# Side-chain chemistry at a nanobody interface with a DUF2007 protein

How can a binder cover exposed hydrophobic side chains while satisfying the polar and charged groups beside them? That was the problem posed by a mostly helical site on a DUF2007 domain-containing protein from Alphaproteobacteria.

Target sequence: MIAIIKTNNPVTMSFARSVLQDSDIGFFMADVNASILEGSVGAILIRLMIIDEDEADARKALIAAGLEKELEPPSK

Starting nanobody: QVQLQESGGGLVQAGGSLRLSCAASGNTSSINIMGWYRQAPGKEREFVAGINRAGSYYADSVKGRFTISRDNAKNTVYLQMNSLKPEDTAVYYCAALDTSVNESYWGQGTQVTVSS

Backbone model:
């Protein structure tokens, strides 16, 4: 599992999810910050997670949908 | 810096149709993505449809019934809602995203009520 997008913007997240669904790419959403002690109260980033094997296809679909600047660096 | 104004909501019988409009004004030159969300009483806001240069995208619950379109000359997006069901009852919000700075803008919402 890798994080393809990490954002606190609900419009970005929901649009990205729709792109992946349209491309039949499975995804899971996870918090970036799980600990209150790290000062994350009220500023939660959400990770859009995919399996490693889907990274190339997911990046291609998300770039075509105009979300290139939102993508995490390639995992390689 | 971007203002969104929804219109076209109202009361309609199940099986009917409505067309929502969202006019964008202000500094709109960098708005790349526009879309529609809805929130029923006591529920969380959910994605309905979105549109960019590459195409349009829909939540599974509305595919085949709703169509999003965009008039770039008017900075306006539309949501054509057909075959409406009581579960489509919600406040519908327009949203816009400036992907260059990851900033989003929201309208005030328009009520859609579908009676059985």
């Amino acid at each position: 599992m890798i994080a393809i997008i990490k954002t606190n913007n609900p419009v970005t997240m929901s649009f990205a999810r729709s792109v992946l669904q349209d491309s039949d790419i499975g995804f899971f959403m996870a918090d970036v910050n799980a600990s209150i002690l790290e000062g994350s109260v009220g500023a939660i980033l959400i990770r859009l997670m995919i399996i490693d094997e889907d990274e190339a296809d997911a990046r291609k679909a998300l770039i075509a949908a105009g979300l290139e600047k939102e993508l995490e660096p390639p995992s390689k | 810096q971007v203002q969104l104004q929804e219109s076209g909501g109202g009361l309609v019988q199940a099986g009917g149709s409505l067309r929502l409009s969202c006019a964008a004004s202000g500094n709109t030159s960098s708005i790349n993505i526009m879309g529609w969300y809805r929130q029923a009483p006591g529920k969380e806001r959910e994605f309905v449809a979105g549109i960019n240069r590459a195409g349009s995208y829909y939540a599974d619950s509305v595919k085949g019934r709703f169509t999003i379109s965009r008039d770039n000359a008017k900075n306006t997006v539309y949501l054509q809602m057909n075959s409406l069901k009581p579960e489509d009852t919600a406040v519908y919000y327009c949203a816009a995203l400036d992907t260059s700075v990851n900033e989003s803008y929201w309208g005030q919402g328009t009520q859609v009520t579908v009676s059985s």

All structures and changes in binding came from computational prediction of each mutant's interface, and none was measured. Residues are numbered sequentially along each chain, not by an antibody scheme.

In the starting model, the nanobody's Ile33, Asn52 and Tyr57 surrounded target Phe15, while its Tyr37, Leu97, Ser104 and Trp106 gathered around target Val11. Each mutant was compared with its parent, the best design up to that point.

Mutant 1. With I33T in CDR1, the modelled interface deteriorated. Ile33 had rested against target Phe15 and Leu67, and the mutant could not be placed reliably. Threonine, being smaller and more polar, probably made a poorer cover for these hydrophobic side chains.

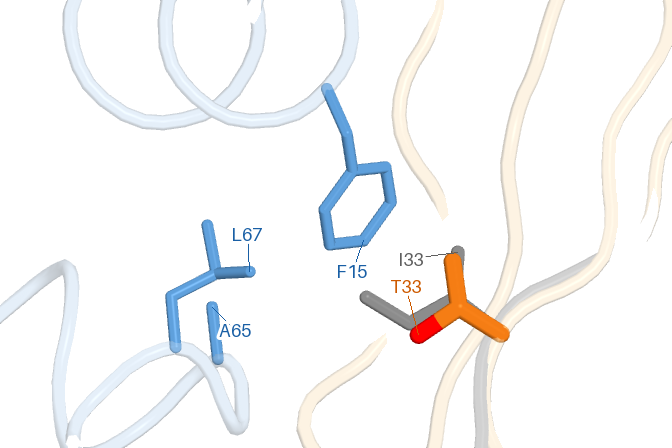
I33T laid onto the parent's pose near target Phe15, Ala65 and Leu67, with the old side chain gray, the new one orange and target residues blue. Here and below, any dashes link polar atoms that lie close in one sampled model; the description keeps to bonds found in a majority of the models.

Mutant 2. Y58N in CDR2 left the modelled interface essentially unchanged, and the parent was kept. Tyr58 had only grazed target Ser18, so its ring presumably contributed little, although the mutant's pose was uncertain.

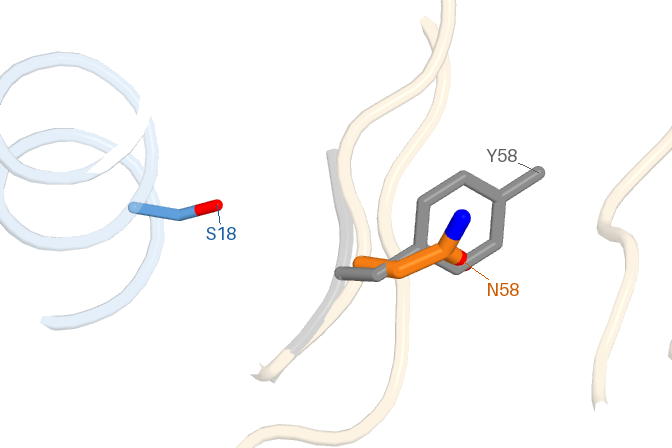
Y58N beside target Ser18.

Mutant 3. After L97V in CDR3, the modelled interface held level. Leu97 had contacted target Val11 and Thr12, whereas the shorter valine met Asn9 and Val11. Gains elsewhere, including a salt bridge from binder Lys63 to target Asp22, may have offset losses such as binder Ile33's contact with target Leu67. Leucine stayed.

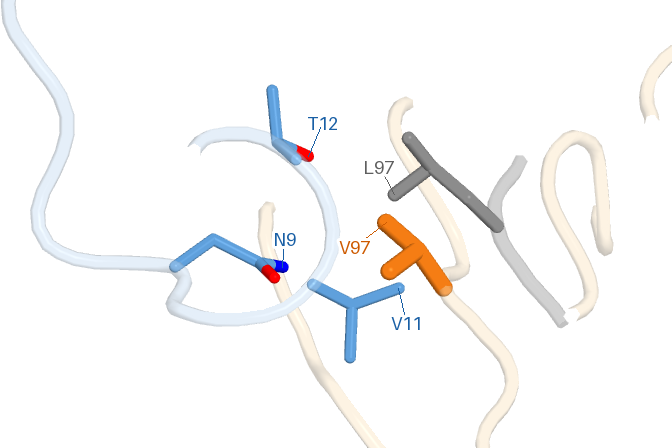
L97V with target Asn9, Val11 and Thr12.

Mutant 4. N102S in CDR3 made no appreciable difference to the modelled interface and was not retained. Serine kept the backbone hydrogen bond to target Asn9, but exchanged asparagine's side-chain bonds to target Asn9 and Thr12 for a bond to Glu70. The two polar arrangements appeared comparable.

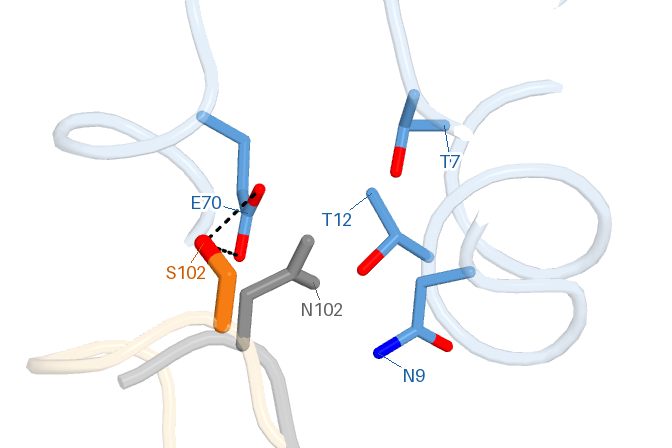
N102S among target Thr7, Asn9, Thr12 and Glu70.

Mutant 5. I33E/A95I/L97Y/N102Y altered CDR1 and CDR3, and the modelled interface deteriorated. No dependable pose emerged. Glutamate put a charge at a position that had faced target Phe15 and Leu67, while the other substitutions added bulk near target Val11 and Asn9. Either charge burial or crowding could have been responsible.

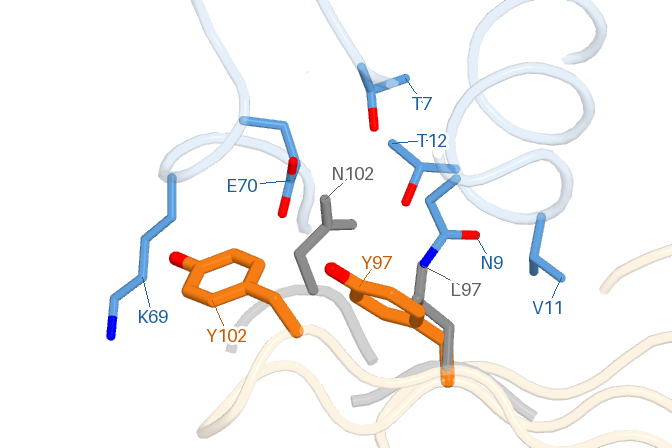
N102Y and L97Y laid onto the parent's pose near target Asn9, Val11, Thr12 and Glu70.

Mutant 6. N52V in CDR2 caused the modelled interface to deteriorate. Asn52 had touched target Phe15 and Ala65 and hydrogen-bonded to the Ala65 backbone. The mutant's placement was unresolved, but valine's branched, nonpolar side chain cannot form that bond, which suggested a reason.

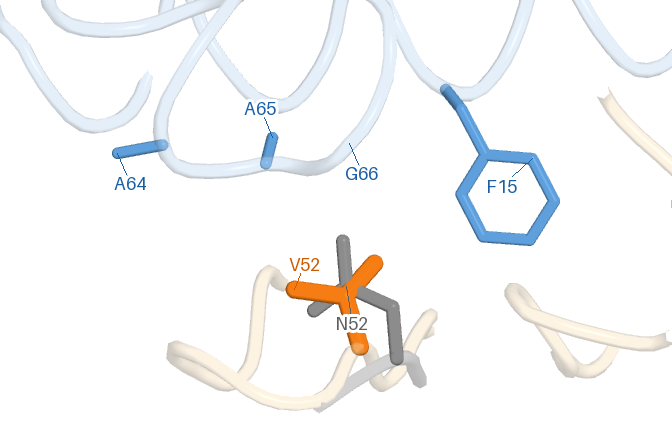
N52V near target Phe15, Ala64, Ala65 and Gly66.

Mutant 7. Under I51Y/A54M/Y57I/T99E, in CDR2 and CDR3, the modelled interface deteriorated. Tyr57 had stretched across target Phe15, Ser18, Val19 and Asp22, while the other three residues had made only marginal contact. Losing that broad ring was a plausible cause, but with simultaneous substitutions and no trustworthy pose, it could not be singled out.

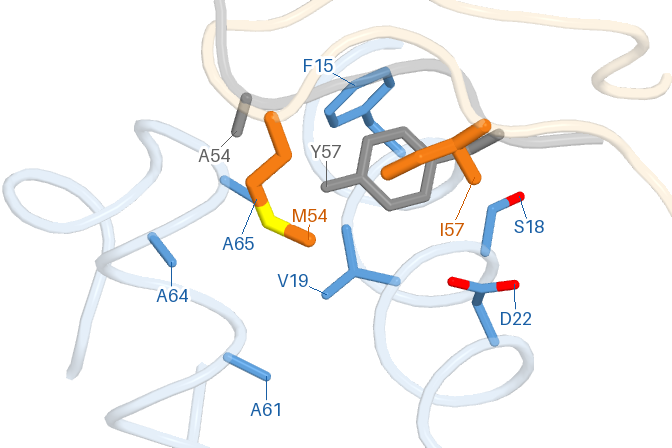
Y57I and A54M with target Phe15, Ser18, Val19, Asp22 and Ala65.

Mutant 8. With N52S in CDR2, the modelled interface improved greatly. Serine preserved the hydrogen bond to the backbone of target Ala65 while giving up asparagine's packing against Phe15 and Ala65. Taken with the valine result, this suggested that the position suited a compact hydrogen-bond donor, though the contacts alone did not explain so large a gain. This mutant became the parent.

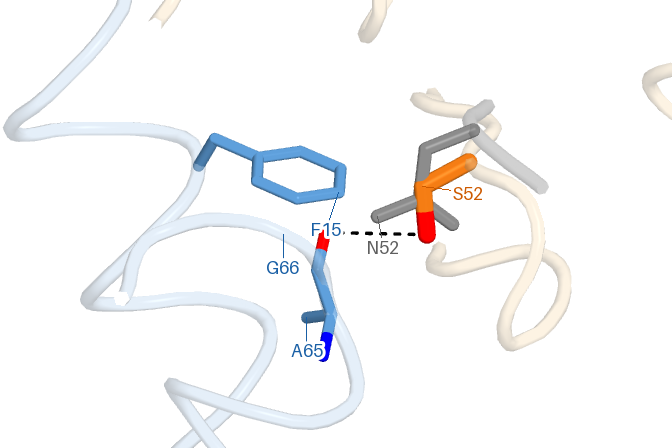
N52S beside target Phe15, Ala65 and Gly66.

Mutant 9. I33F in CDR1 improved the modelled interface and was carried forward. Phenylalanine still met target Phe15, but reached Val11 in place of Leu67. CDR2 contacts also shifted: binder Arg53 bonded to the backbones of target Ile63 and Ala64, and binder Ala54 settled against target Ala65, while Ser52 lost its bond there. The benefit may have come from the larger hydrophobic surface, this rearrangement, or both.

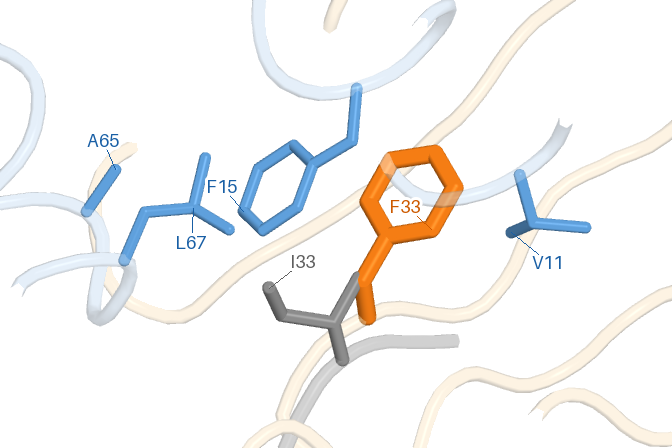
I33F with target Val11, Phe15, Ala65 and Leu67.

Mutant 10. S29D/F33I/A54L/N102S spanned all three CDRs, and the modelled interface deteriorated. Restored Ile33 returned to target Phe15 and Leu67, binder Arg53 lost its backbone partners, and Ser52 regained its bond. Leu54 lay against target Ala64 instead of Ala65. Ser102 lacked asparagine's side-chain bonds to target Asn9 and Thr12, and binder position 29 made no lasting contact before or after. The cost could not be assigned to any one substitution, and the parent stood.

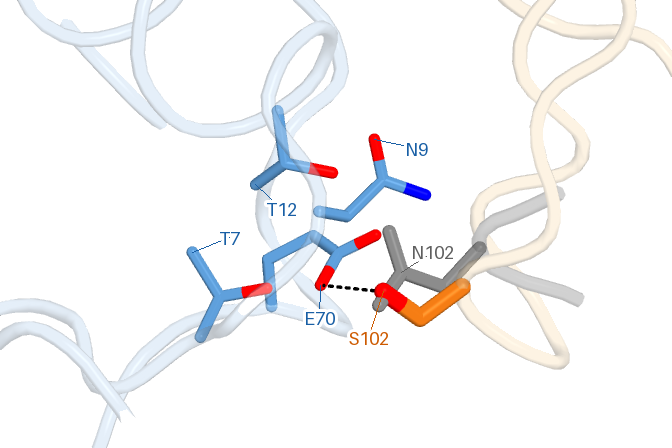
N102S near target Thr7, Asn9, Thr12 and Glu70.

Mutant 11. F33I/A54L/S100N/N102D also spanned all three CDRs, and the modelled interface improved. Ile33 and Leu54 made the same contacts as in mutant 10. Asn100 hydrogen-bonded to target Lys69, which the shorter serine had scarcely reached. Asp102 kept the bond to target Thr12 and the backbone bond to Asn9, and added a bond to Thr7 while dropping side-chain bonds to Asn9 and Glu70. Because mutant 10 shared F33I/A54L, the difference between them lay among binder positions 29, 100 and 102. All four substitutions passed into the new parent.

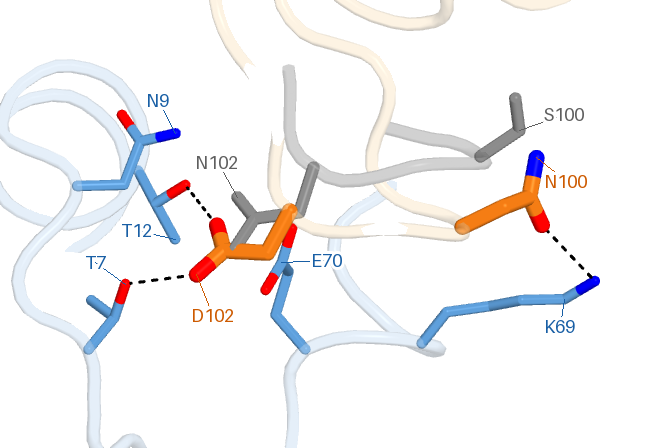
N102D and S100N with target Thr7, Asn9, Thr12, Lys69 and Glu70.

Mutant 12. After G50S in CDR2, the modelled interface deteriorated sharply. Gly50 had sat just within reach of target Phe15, and the mutant had no well-defined pose. Even a small side chain may have crowded that ring, or the binder's backbone may have needed glycine's flexibility.

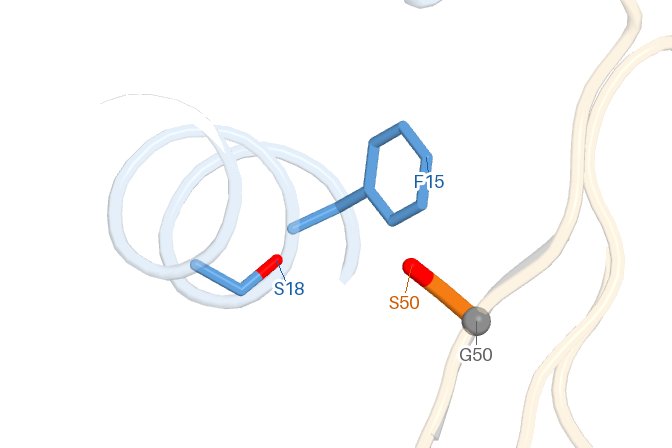
G50S laid onto the parent's pose beside target Phe15 and Ser18.

Mutant 13. I51R in CDR2 left the modelled interface much as it was and was not adopted. Both side chains merely brushed target Phe15. Tolerance of a long, charged replacement suggested that this side chain lay largely outside the interface.

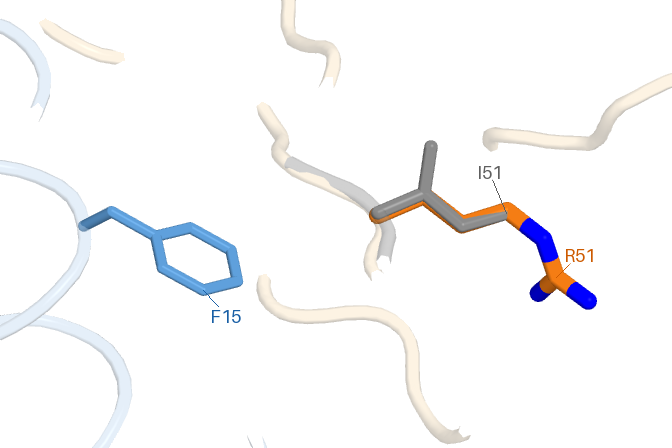
I51R near target Phe15.

Mutant 14. With G50W/I51Y/L54T/L97I in CDR2 and CDR3, the modelled interface deteriorated severely, and the pose became unreliable. The replaced leucines had covered target Ala64, Val11 and Thr12. Given the result with G50S, tryptophan near target Phe15 was a likely culprit, although its effect was not isolated.

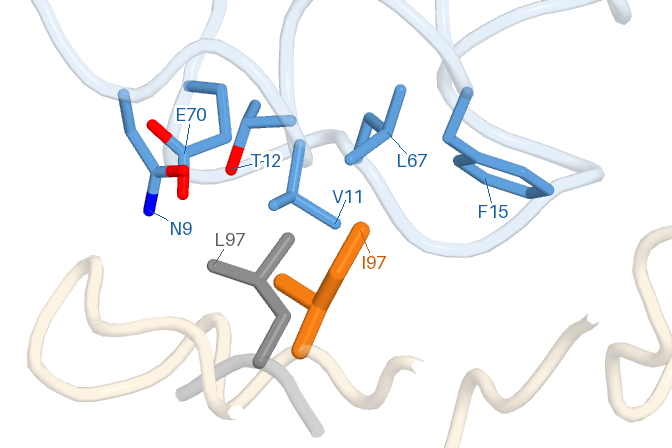
L97I among target Asn9, Val11, Thr12 and Phe15.

Mutant 15. D102N in CDR3 made the modelled interface deteriorate greatly. Asparagine still bonded to target Thr7, Thr12 and Asn9, but no longer lay against Glu70. Binder Thr99 also lost contact with target Glu70, and binder Ser104 lost its bond to target Asn9. This single substitution showed a predicted preference for aspartate in this parent, despite the nearby negative charge of Glu70. Perhaps the carboxylate accepted bonds from the threonine hydroxyls more strongly and so positioned the loop, but the contacts only partly explained the effect.

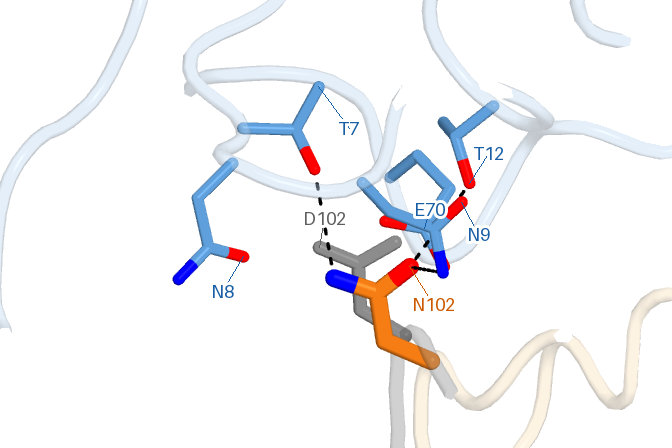
D102N with target Thr7, Asn9, Thr12 and Glu70.

Mutant 16. Y57F/A95M/T99N/S104L changed CDR2 and CDR3, and the modelled interface deteriorated steeply. Phenylalanine lacked the hydroxyl of Tyr57, leucine could not reproduce Ser104's bond to target Asn9, methionine added bulk near target Val11, and asparagine replaced a threonine that had touched target Glu70. Without a credible pose, these possible causes remained entangled.

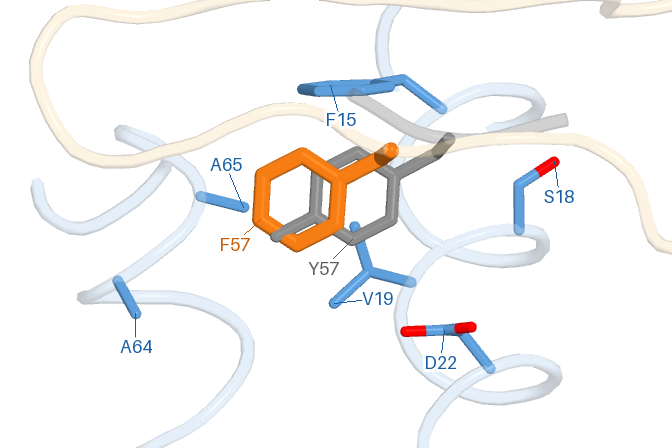
Y57F with target Phe15, Ser18, Val19, Asp22 and Ala65.

Mutant 17. Following I33P/T99H/N100P/D102S in CDR1 and CDR3, the modelled interface deteriorated greatly, and the binder's position was left in doubt. All four original residues had contacted the target, at sites including Phe15, Glu70, Lys69 and Thr7. Removing Asp102 probably contributed, and the prolines may have distorted the loops, since proline restricts the backbone and has no amide hydrogen to donate.

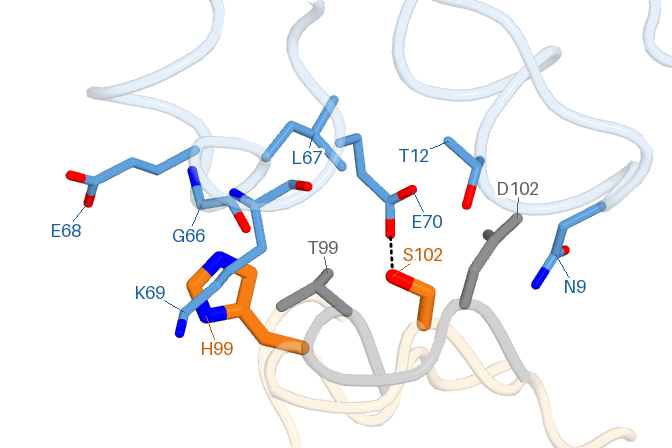
T99H and D102S near target Asn9, Thr12, Lys69 and Glu70.

The best design overall was mutant 11, which differed from the start by N52S/A54L/S100N/N102D. Its modelled interface was greatly improved over the starting one and was predicted with moderate confidence.

Final sequence: QVQLQESGGGLVQAGGSLRLSCAASGNTSSINIMGWYRQAPGKEREFVAGISRLGSYYADSVKGRFTISRDNAKNTVYLQMNSLKPEDTAVYYCAALDTNVDESYWGQGTQVTVSS

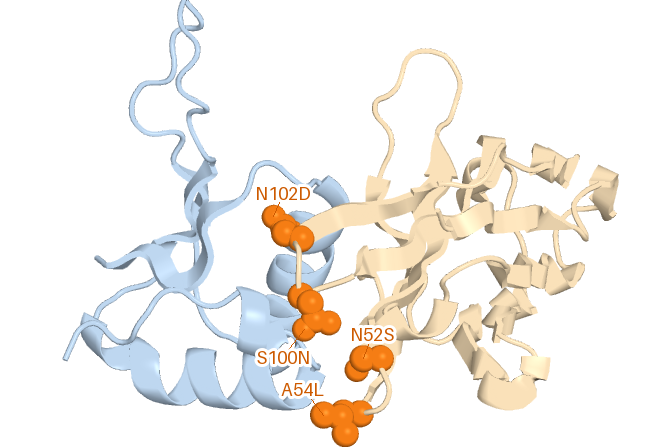
The whole final complex, with the target pale blue, the binder pale orange and the side chains changed by N52S/A54L/S100N/N102D as orange spheres.

For this target, the predictions favored hydrophobic cover over Val11 and Phe15, supplied by binder Ile33, Tyr57 and Leu97 together with the framework residues Tyr37, Phe47 and Trp106, which were never varied. Binder position 33 suited a substantial nonpolar side chain: phenylalanine outperformed isoleucine when tested alone, although the best design carried isoleucine. Position 97 accepted leucine or valine.

Around that core, the predictions favored glycine at binder position 50, serine at 52 beside the backbone of target Ala65, and aspartate at 102 facing target Thr7, Asn9 and Thr12. Leu54 and Asn100 made contacts at the rim, but their individual value was untested. The changes to avoid, on these predictions, were a polar residue at 33, a side chain at 50, valine at 52, and removal of the charge at 102 from the final loop.